Substitutions in a minibinder against the thioesterase YigI

The target was YigI, a medium/long-chain acyl-CoA thioesterase from Rhodospirillales. Its binding site lay across several strands, where hydrophobic side chains sat near an acidic residue, and extended into an arginine-bearing loop. All structures and binding changes described here were computed, not measured.

Target sequence: MPTLIPKTPVQQRVLANFQQQNFLGLIGAELTLVEPGRVVIEMPFDPKLTQQHQALHAGVTSTIADTAAGYAALTTMPEGADVMTIEFKVNLMAPGRGVRFKADARAVRTGRTVTVVEARVSALQESGIWVETASFLGTMICLMPK

Starting binder sequence: MTVEELARALAEAQRRARENPTPQTLENLMVVAARLIRAMVMEGYPESDPDAVERIFEEAYRYLRRNFLN

The predicted pose of the binder on its target:
């Protein structure tokens, strides 16, 4: 269900890049949506990725938000560009408790070199309801090959 | 930091990079510029131009690549 089947060149490029990131495989992360300026990453809950009170570790939350944000920015950049995060802020508003997590990232300002991206992290409850657990605001830069 | 505080920080970072262009001063200028762009976007500051701040970022980055990163 959540696995992206890429149909466009940008979807193919993002997925190929995603699959090269060993850490994303380690945490069970999957791309579920790639479109211009918006990327969604999901992952299942895994008790190996929890902090001492059995909520998802904030580092994992931050990773999926930053990764989704980077790809959201990358989809707005020229072919051949790379992306780098300069800085981000994460507000952890609720414990990461749920059966799945998603980071939904959207570019909110697409400049020539600097892109501002927002993301929201939500936890899927057993009821089927998504509860927002974190907000992310990041600044990404476009790196063109020399 | 507020947009106004970041604008003052940007002016200071520009002065330091102009007086002593090193990787450290140029990278700091880029970070401050990026923070200001982000603050302007999120606060909807109508009298400021994020594109003008972006040009400052781009000039610093070009200088850094040309002179220190090849």
């Amino acid at each position: 269900m959540p696995t992206l089947i890429p149909k466009t060149p940008v979807q193919q490029r993002v997925l190929a890049n995603f699959q090269q990131q060993n850490f994303l495989g380690l945490i069970g992360a999957e791309l579920t949506l790639v479109e211009p300026g918006r990327v969604v990453i999901e992952m299942p809950f895994d008790p190996k990725l929890t902090q001492q009170h059995q909520a998802l570790h904030a580092g994992v939350t931050s990773t999926i938000a930053d990764t989704a944000a980077g790809y959201a920015a990358l989809t707005t950049m020229p072919e051949g560009a790379d992306v780098m995060t300069i800085e981000f802020k994460v507000n952890l508003m609720a414990p990461g408790r749920g059966v799945r997590f998603k980071a939904d990232a959207r570019a909110v300002r697409t400049g020539r070199t600097v892109t501002v991206v927002e993301a929201r992290v939500s936890a899927l409850q057993e009821s089927g309801i998504w509860v927002e657990t974190a907000s992310f605001l990041g600044t990404m830069i476009c790196l063109m090959p020399k | 930091m507020t947009v106004e505080e970041l604008a003052r920080a940007l002016a200071e970072a520009q002065r330091r990079a102009r007086e002593n262009p090193t990787p450290q001063t140029l990278e700091n200028l880029m970070v401050v510029a990026a923070r200001l762009i982000r603050a302007m976007v999120m606060e909807g500051y109508p009298e400021s131009d994020p594109d003008a701040v972006e040009r400052i970022f781009e000039e610093a980055y070009r200088y850094l690549r040309r002179n220190f990163l090849n």

The 70-residue binder met the site with its second and third helices. Helix 2 lay against target E87, V114, V116, L137 and T139, while helix 3 reached I86, I141, L143 and the stretch from R109 to V114. Each trial altered the best design so far, called the template, and was compared with it.

Trial 1 combined F57Y and L69V. Binder F57, in helix 3, packed against target I86, T113, V114 and I141, while L69, in the tail, had no steady contact. The variant probably bound as strongly as the template, which was retained. Y57 kept the same partners, although binder Y61 lost touch with target L143. The patch apparently accepted either aromatic ring.

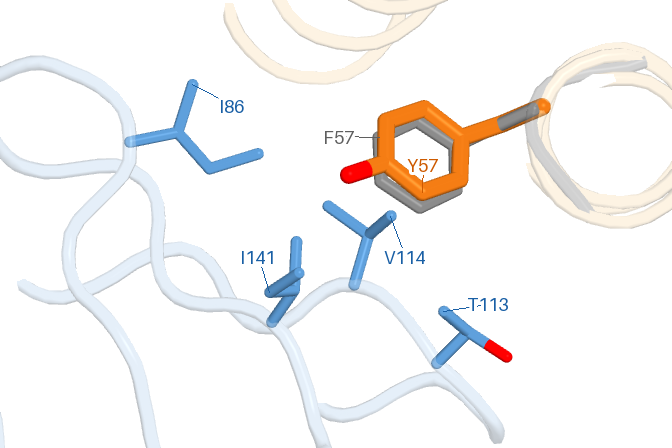
F57Y beside target I86, T113, V114 and I141, with the old side chain gray, the new one orange and target residues blue. The close-ups each come from a single predicted structure, whose polar contacts are dashed; the description keeps to bonds found in a majority of the models.

Trial 2 made R35Q in helix 2, where the arginine lay against target E87 and formed a salt bridge with it. Once it was made, the predicted interaction was strengthened, and the variant became the template. Q35 still touched E87, and binder R38 gained packing against target G138 and T139. Since R38 also paired with E87, removing a neighboring positive charge may have let it settle better.

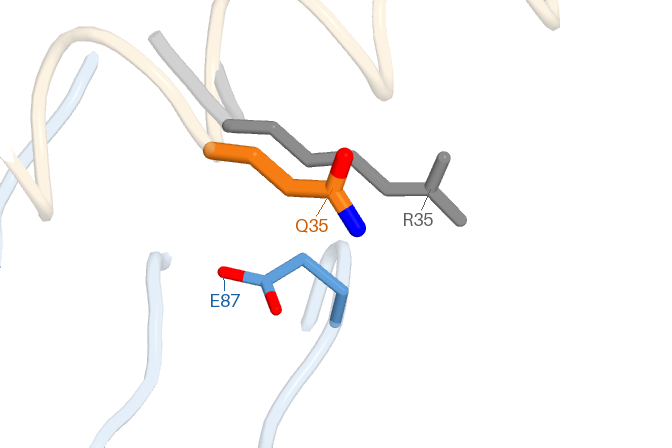
R35Q beside target E87.

Trial 3 paired R38Y with E58Q. Binder R38 bridged to target E87 and lay across V116, L137, G138 and T139; E58, in helix 3, bridged to R112 and hydrogen-bonded to T113. When both were introduced, the modelled complex was much weaker, and the pair was dropped. No reliable binding pose emerged. Each substitution removed a charge that complemented the target, so either could have been responsible.

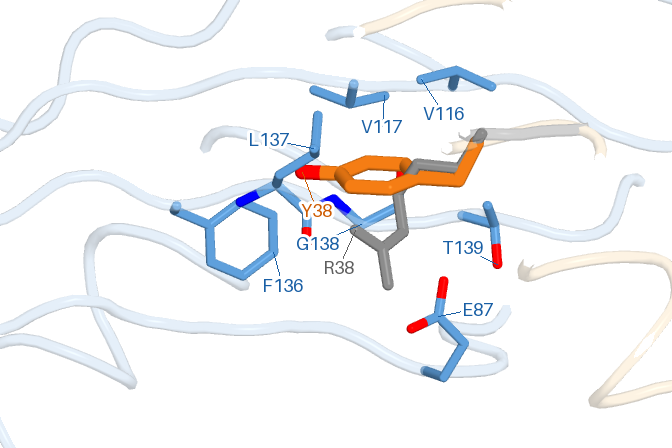
R38Y, overlaid on the template's pose, near target E87, V116 and L137 to T139.

Trial 4 made A11G in helix 1, at a position with no lasting target contact. In the model, it seemed to leave complex formation unaffected, and it was not kept. G11 also stayed clear of the target, and only small packing shifts appeared elsewhere. Glycine tends to destabilize helices, but any such cost did not show here.

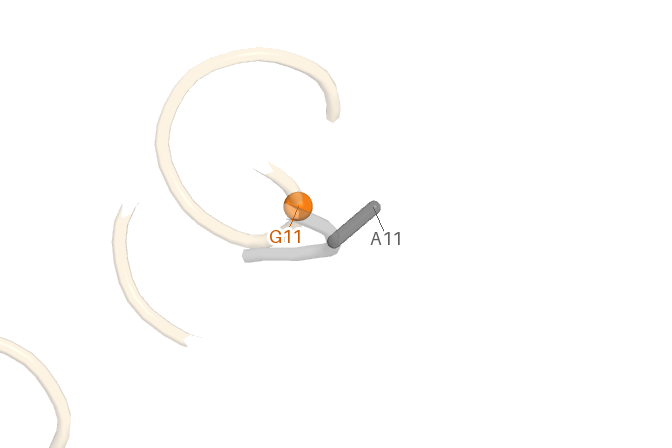
A11G, with no target residue close enough to draw.

Trial 5 made N67F near the end of helix 3, where the asparagine did not engage the target. It likely made the design a looser binder, so the template stood. F67 found no partner either, and the contacts did not explain the loss.

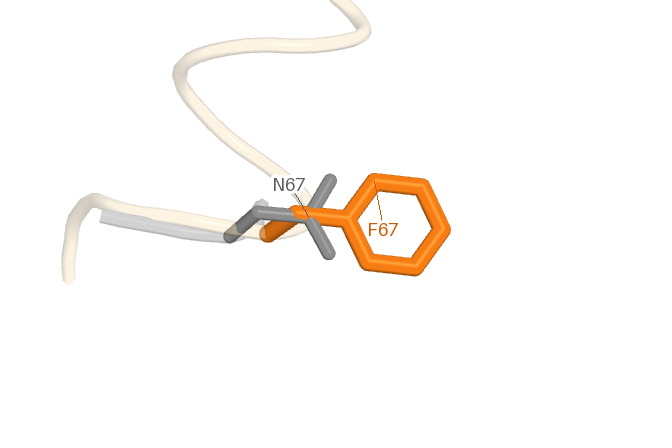
N67F, with no target residue nearby.

Trial 6 combined E54Q and Y61R, both in helix 3. Binder E54 formed salt bridges with target R109 and R112 and hydrogen bonds with the backbone of R112, T113 and V114; Y61 rested on I141 and L143. Predicted affinity went down sharply, and the variant was discarded. It could not be placed on the target with confidence. Neutralizing the glutamate and putting a charge on a hydrophobic patch were both plausible causes.

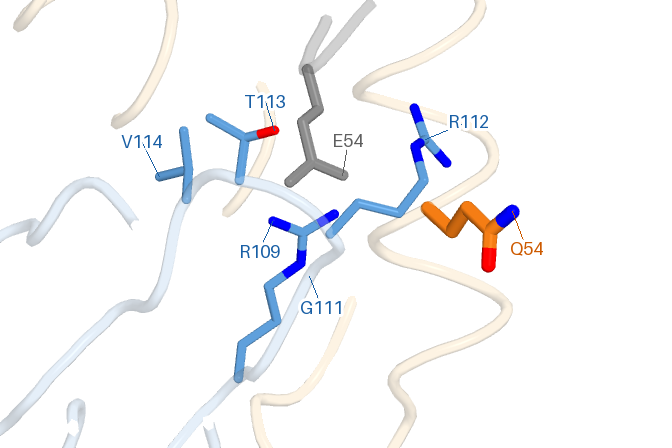
E54Q, overlaid on the template's pose, beside target R109 and G111 to V114.

Trial 7 changed the same loop-binding glutamate alone, with E54G. This variant probably bound far less strongly and was set aside. No dependable pose was found. A carboxylate can accept hydrogen bonds from backbone NH groups while pairing with nearby arginines, and glycine presumably forfeited both roles.

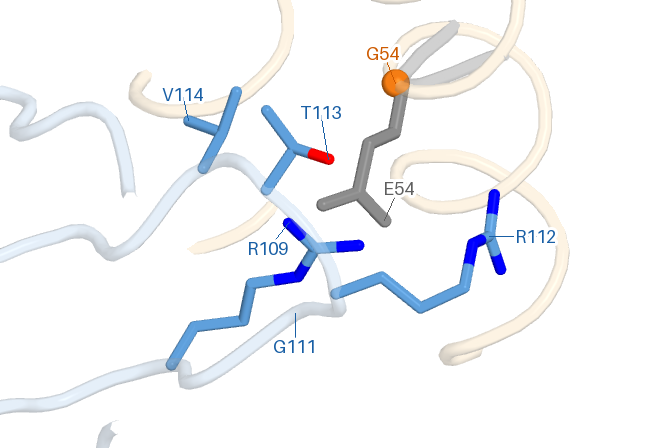
E54G, overlaid on the template's pose, beside target R109 and G111 to V114.

Trial 8 introduced E27R in helix 2 and L64F in helix 3, where neither original residue touched the target steadily. With these in place, the computed interaction was greatly strengthened, and both entered the template. Neither new residue made steady contact, but the salt bridges rearranged: binder D51 moved from target R109 to R112, and binder E47 took up R109, which I37 no longer touched. An indirect effect on how the helices sat was possible, though the two substitutions could not be separated.

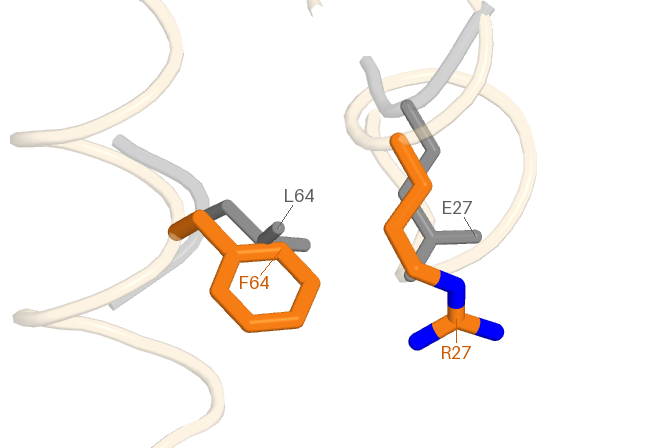
E27R and L64F, with no target residue close enough to draw.

Trial 9 made E54L, replacing the glutamate that held the target's loop backbone and its flanking arginines. The modelled complex was much weaker, and the template was unchanged. The variant had no convincing pose. Leucine offered bulk but neither charge nor a hydrogen-bond acceptor, suggesting that filling the space was not enough.

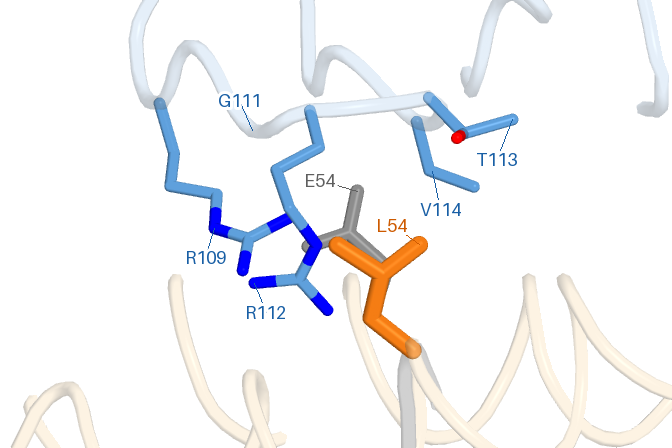
E54L, overlaid on the template's pose, beside target R109 and G111 to V114.

Trial 10 paired F57M with R65S in helix 3. Binder F57 covered target I86, T113, V114 and I141, and R65 leaned on K146. Together they seemed, in the model, to strongly disfavor complex formation, and neither was kept. M57 reached only V114 and I141, S65 made no steady contact, and the salt bridges gained in trial 8 reverted. A flexible methionine may have covered the patch less well than a ring, but its effect was not isolated.

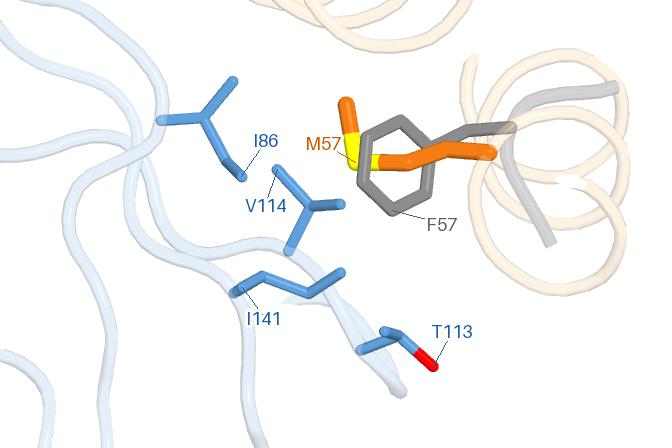
F57M beside target I86, T113, V114 and I141.

Trial 11 combined I37S and E54D. Binder I37, in helix 2, packed on target V114, next to the loop held by E54. The pair likely made the design a far looser binder and was rejected. The pose became uncertain. Aspartate kept the charge but may have been too short to reach the loop backbone, while serine gave up hydrophobic bulk; either might have accounted for the loss.

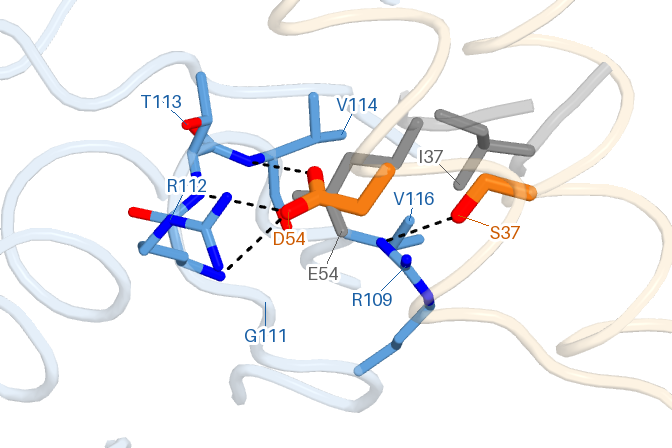
E54D and I37S near target R109, G111 to V114 and V116.

Trial 12 made R38Y alone, replacing the arginine that paired with target E87 and stretched over the strands. Predicted affinity fell steeply, and the template stayed. Again no trustworthy pose emerged, showing that this substitution was enough for a loss like that in trial 3. A rigid, neutral ring probably could not replace a long chain with a charged tip.

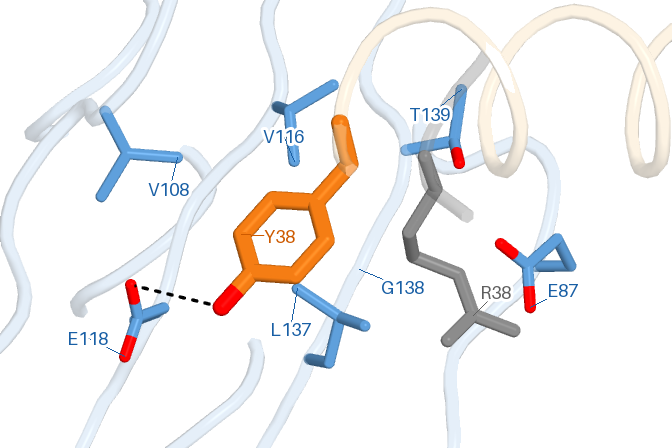
R38Y among target E87, V108, V116, E118 and L137 to T139.

Trial 13 joined E54W with R55M. Binder E54 held the target loop, and its neighbor R55 sat close to the like charge of target R112. The variant probably bound much less strongly and was not carried forward. Its placement was unresolved. Any relief of repulsion was presumably outweighed by exchanging the glutamate for a bulky ring, in line with the earlier results at position 54.

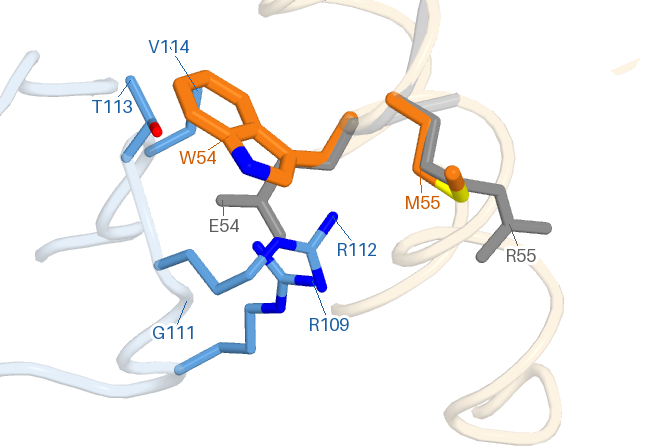
E54W and R55M, overlaid on the template's pose, near target R109 and G111 to V114.

Trial 14 combined R55Y and E58K. Binder R55 lay near target R112, while E58 bridged to that arginine and hydrogen-bonded to T113. Once both were made, the predicted interaction was severely undermined, and they were dropped. Y55 had no steady partner, K58 put a positive charge beside R112, and the E47 and D51 bridges of trial 8 were lost. Charge reversal was a likely contributor, though it was not tested alone.

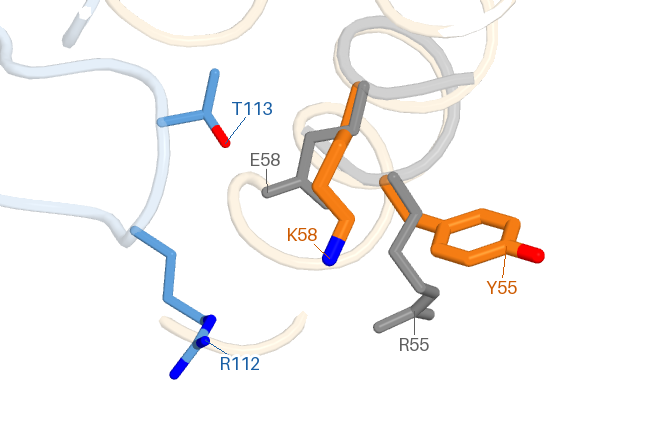
E58K and R55Y beside target R112 and T113.

Trial 15 made D51N in helix 3, where the aspartate formed a salt bridge with target R112. When it was introduced, the computed complex was much weaker, so D51 remained. N51 hydrogen-bonded to R109 instead, and binder E54 also lost its bridge to R112. Because the two side chains are similar in shape, the result pointed to charge as the important property.

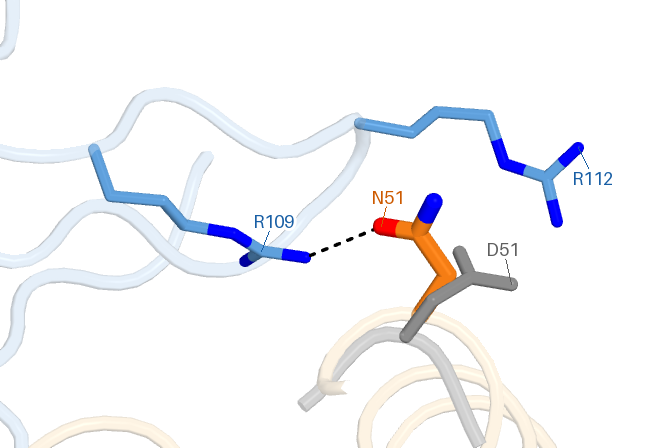
D51N beside target R109 and R112.

Trial 16 made R38I, at the arginine linking target E87 to the surface around V116 and L137. It seemed to strongly disfavor modelled complex formation and was discarded. I38 still touched V116 and L137 but not E87, G138 or T139, and binder A34, Q35 and V41 each lost packing. As with tyrosine, hydrophobicity apparently could not make up for arginine's charge and flexible reach.

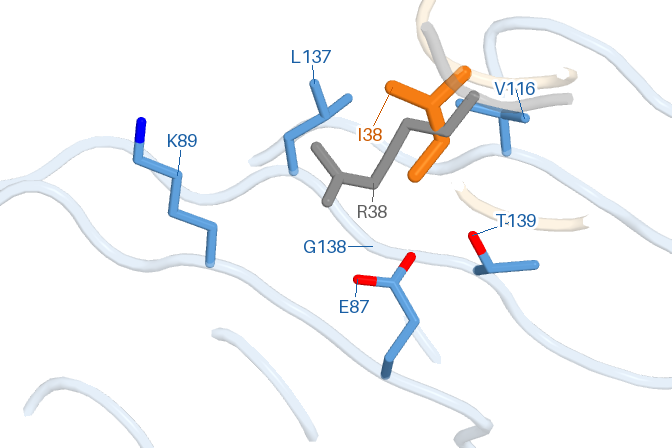
R38I among target E87, K89, V116 and L137 to T139.

Trial 17 paired P46D with R65Q. Binder P46, in the loop before helix 3, had no steady target contact, and R65 lay against target K146. The pair likely made the design a tighter binder, and both were adopted. Neither new residue engaged the target, although binder R38 gained packing against E87. A more negative binder may have suited the target's basic residues, but neither substitution could be credited separately.

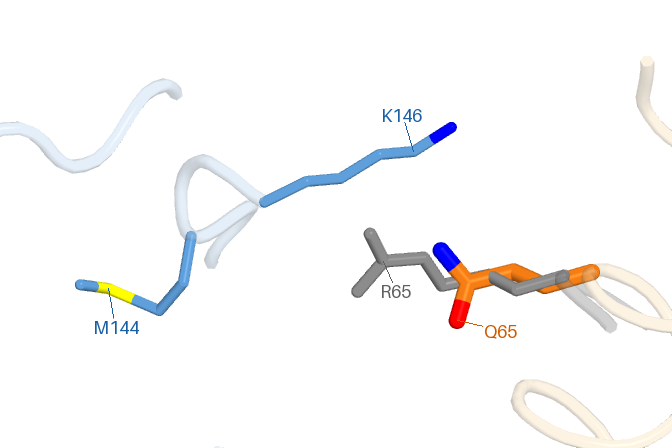
R65Q near target M144 and K146.

The best design overall carried E27R, R35Q, P46D, L64F and R65Q. It had a confidently modelled interface and was predicted to bind far better than the starting design. Of these residues, only Q35 touched the target steadily.

Final binder sequence: MTVEELARALAEAQRRARENPTPQTLRNLMVVAAQLIRAMVMEGYDESDPDAVERIFEEAYRYFQRNFLN

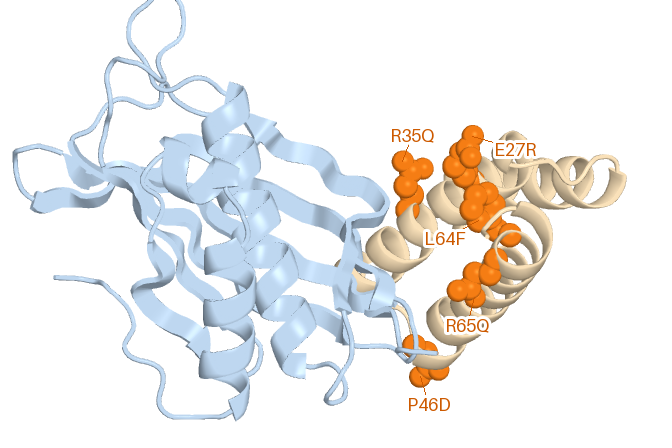
The final complex, with the target pale blue, the binder pale orange and side chains that differ from the start shown as orange spheres.

The predictions favored a binder that matched the charges on both sides of a hydrophobic surface. Binder position 54 called for glutamate, pairing with target R109 and hydrogen-bonding to the backbone from R112 to V114. Position 38 called for arginine, reaching E87 while lying over V116 and L137 to T139, with neutral glutamine preferred at nearby 35. Acidic residues at 47, 51 and 58 suited the target's arginines, although D51 showed no steady contact in the final model.

Between these charges, an aromatic ring at binder position 57, phenylalanine or tyrosine, covered target I86, V114 and I141, supported by A34, I37, V41, M42 and Y61 on the surrounding surface. The predictions argued against replacing E54 or R38, neutralizing D51 and, less certainly, placing a positive charge at 58 or giving up the ring at 57.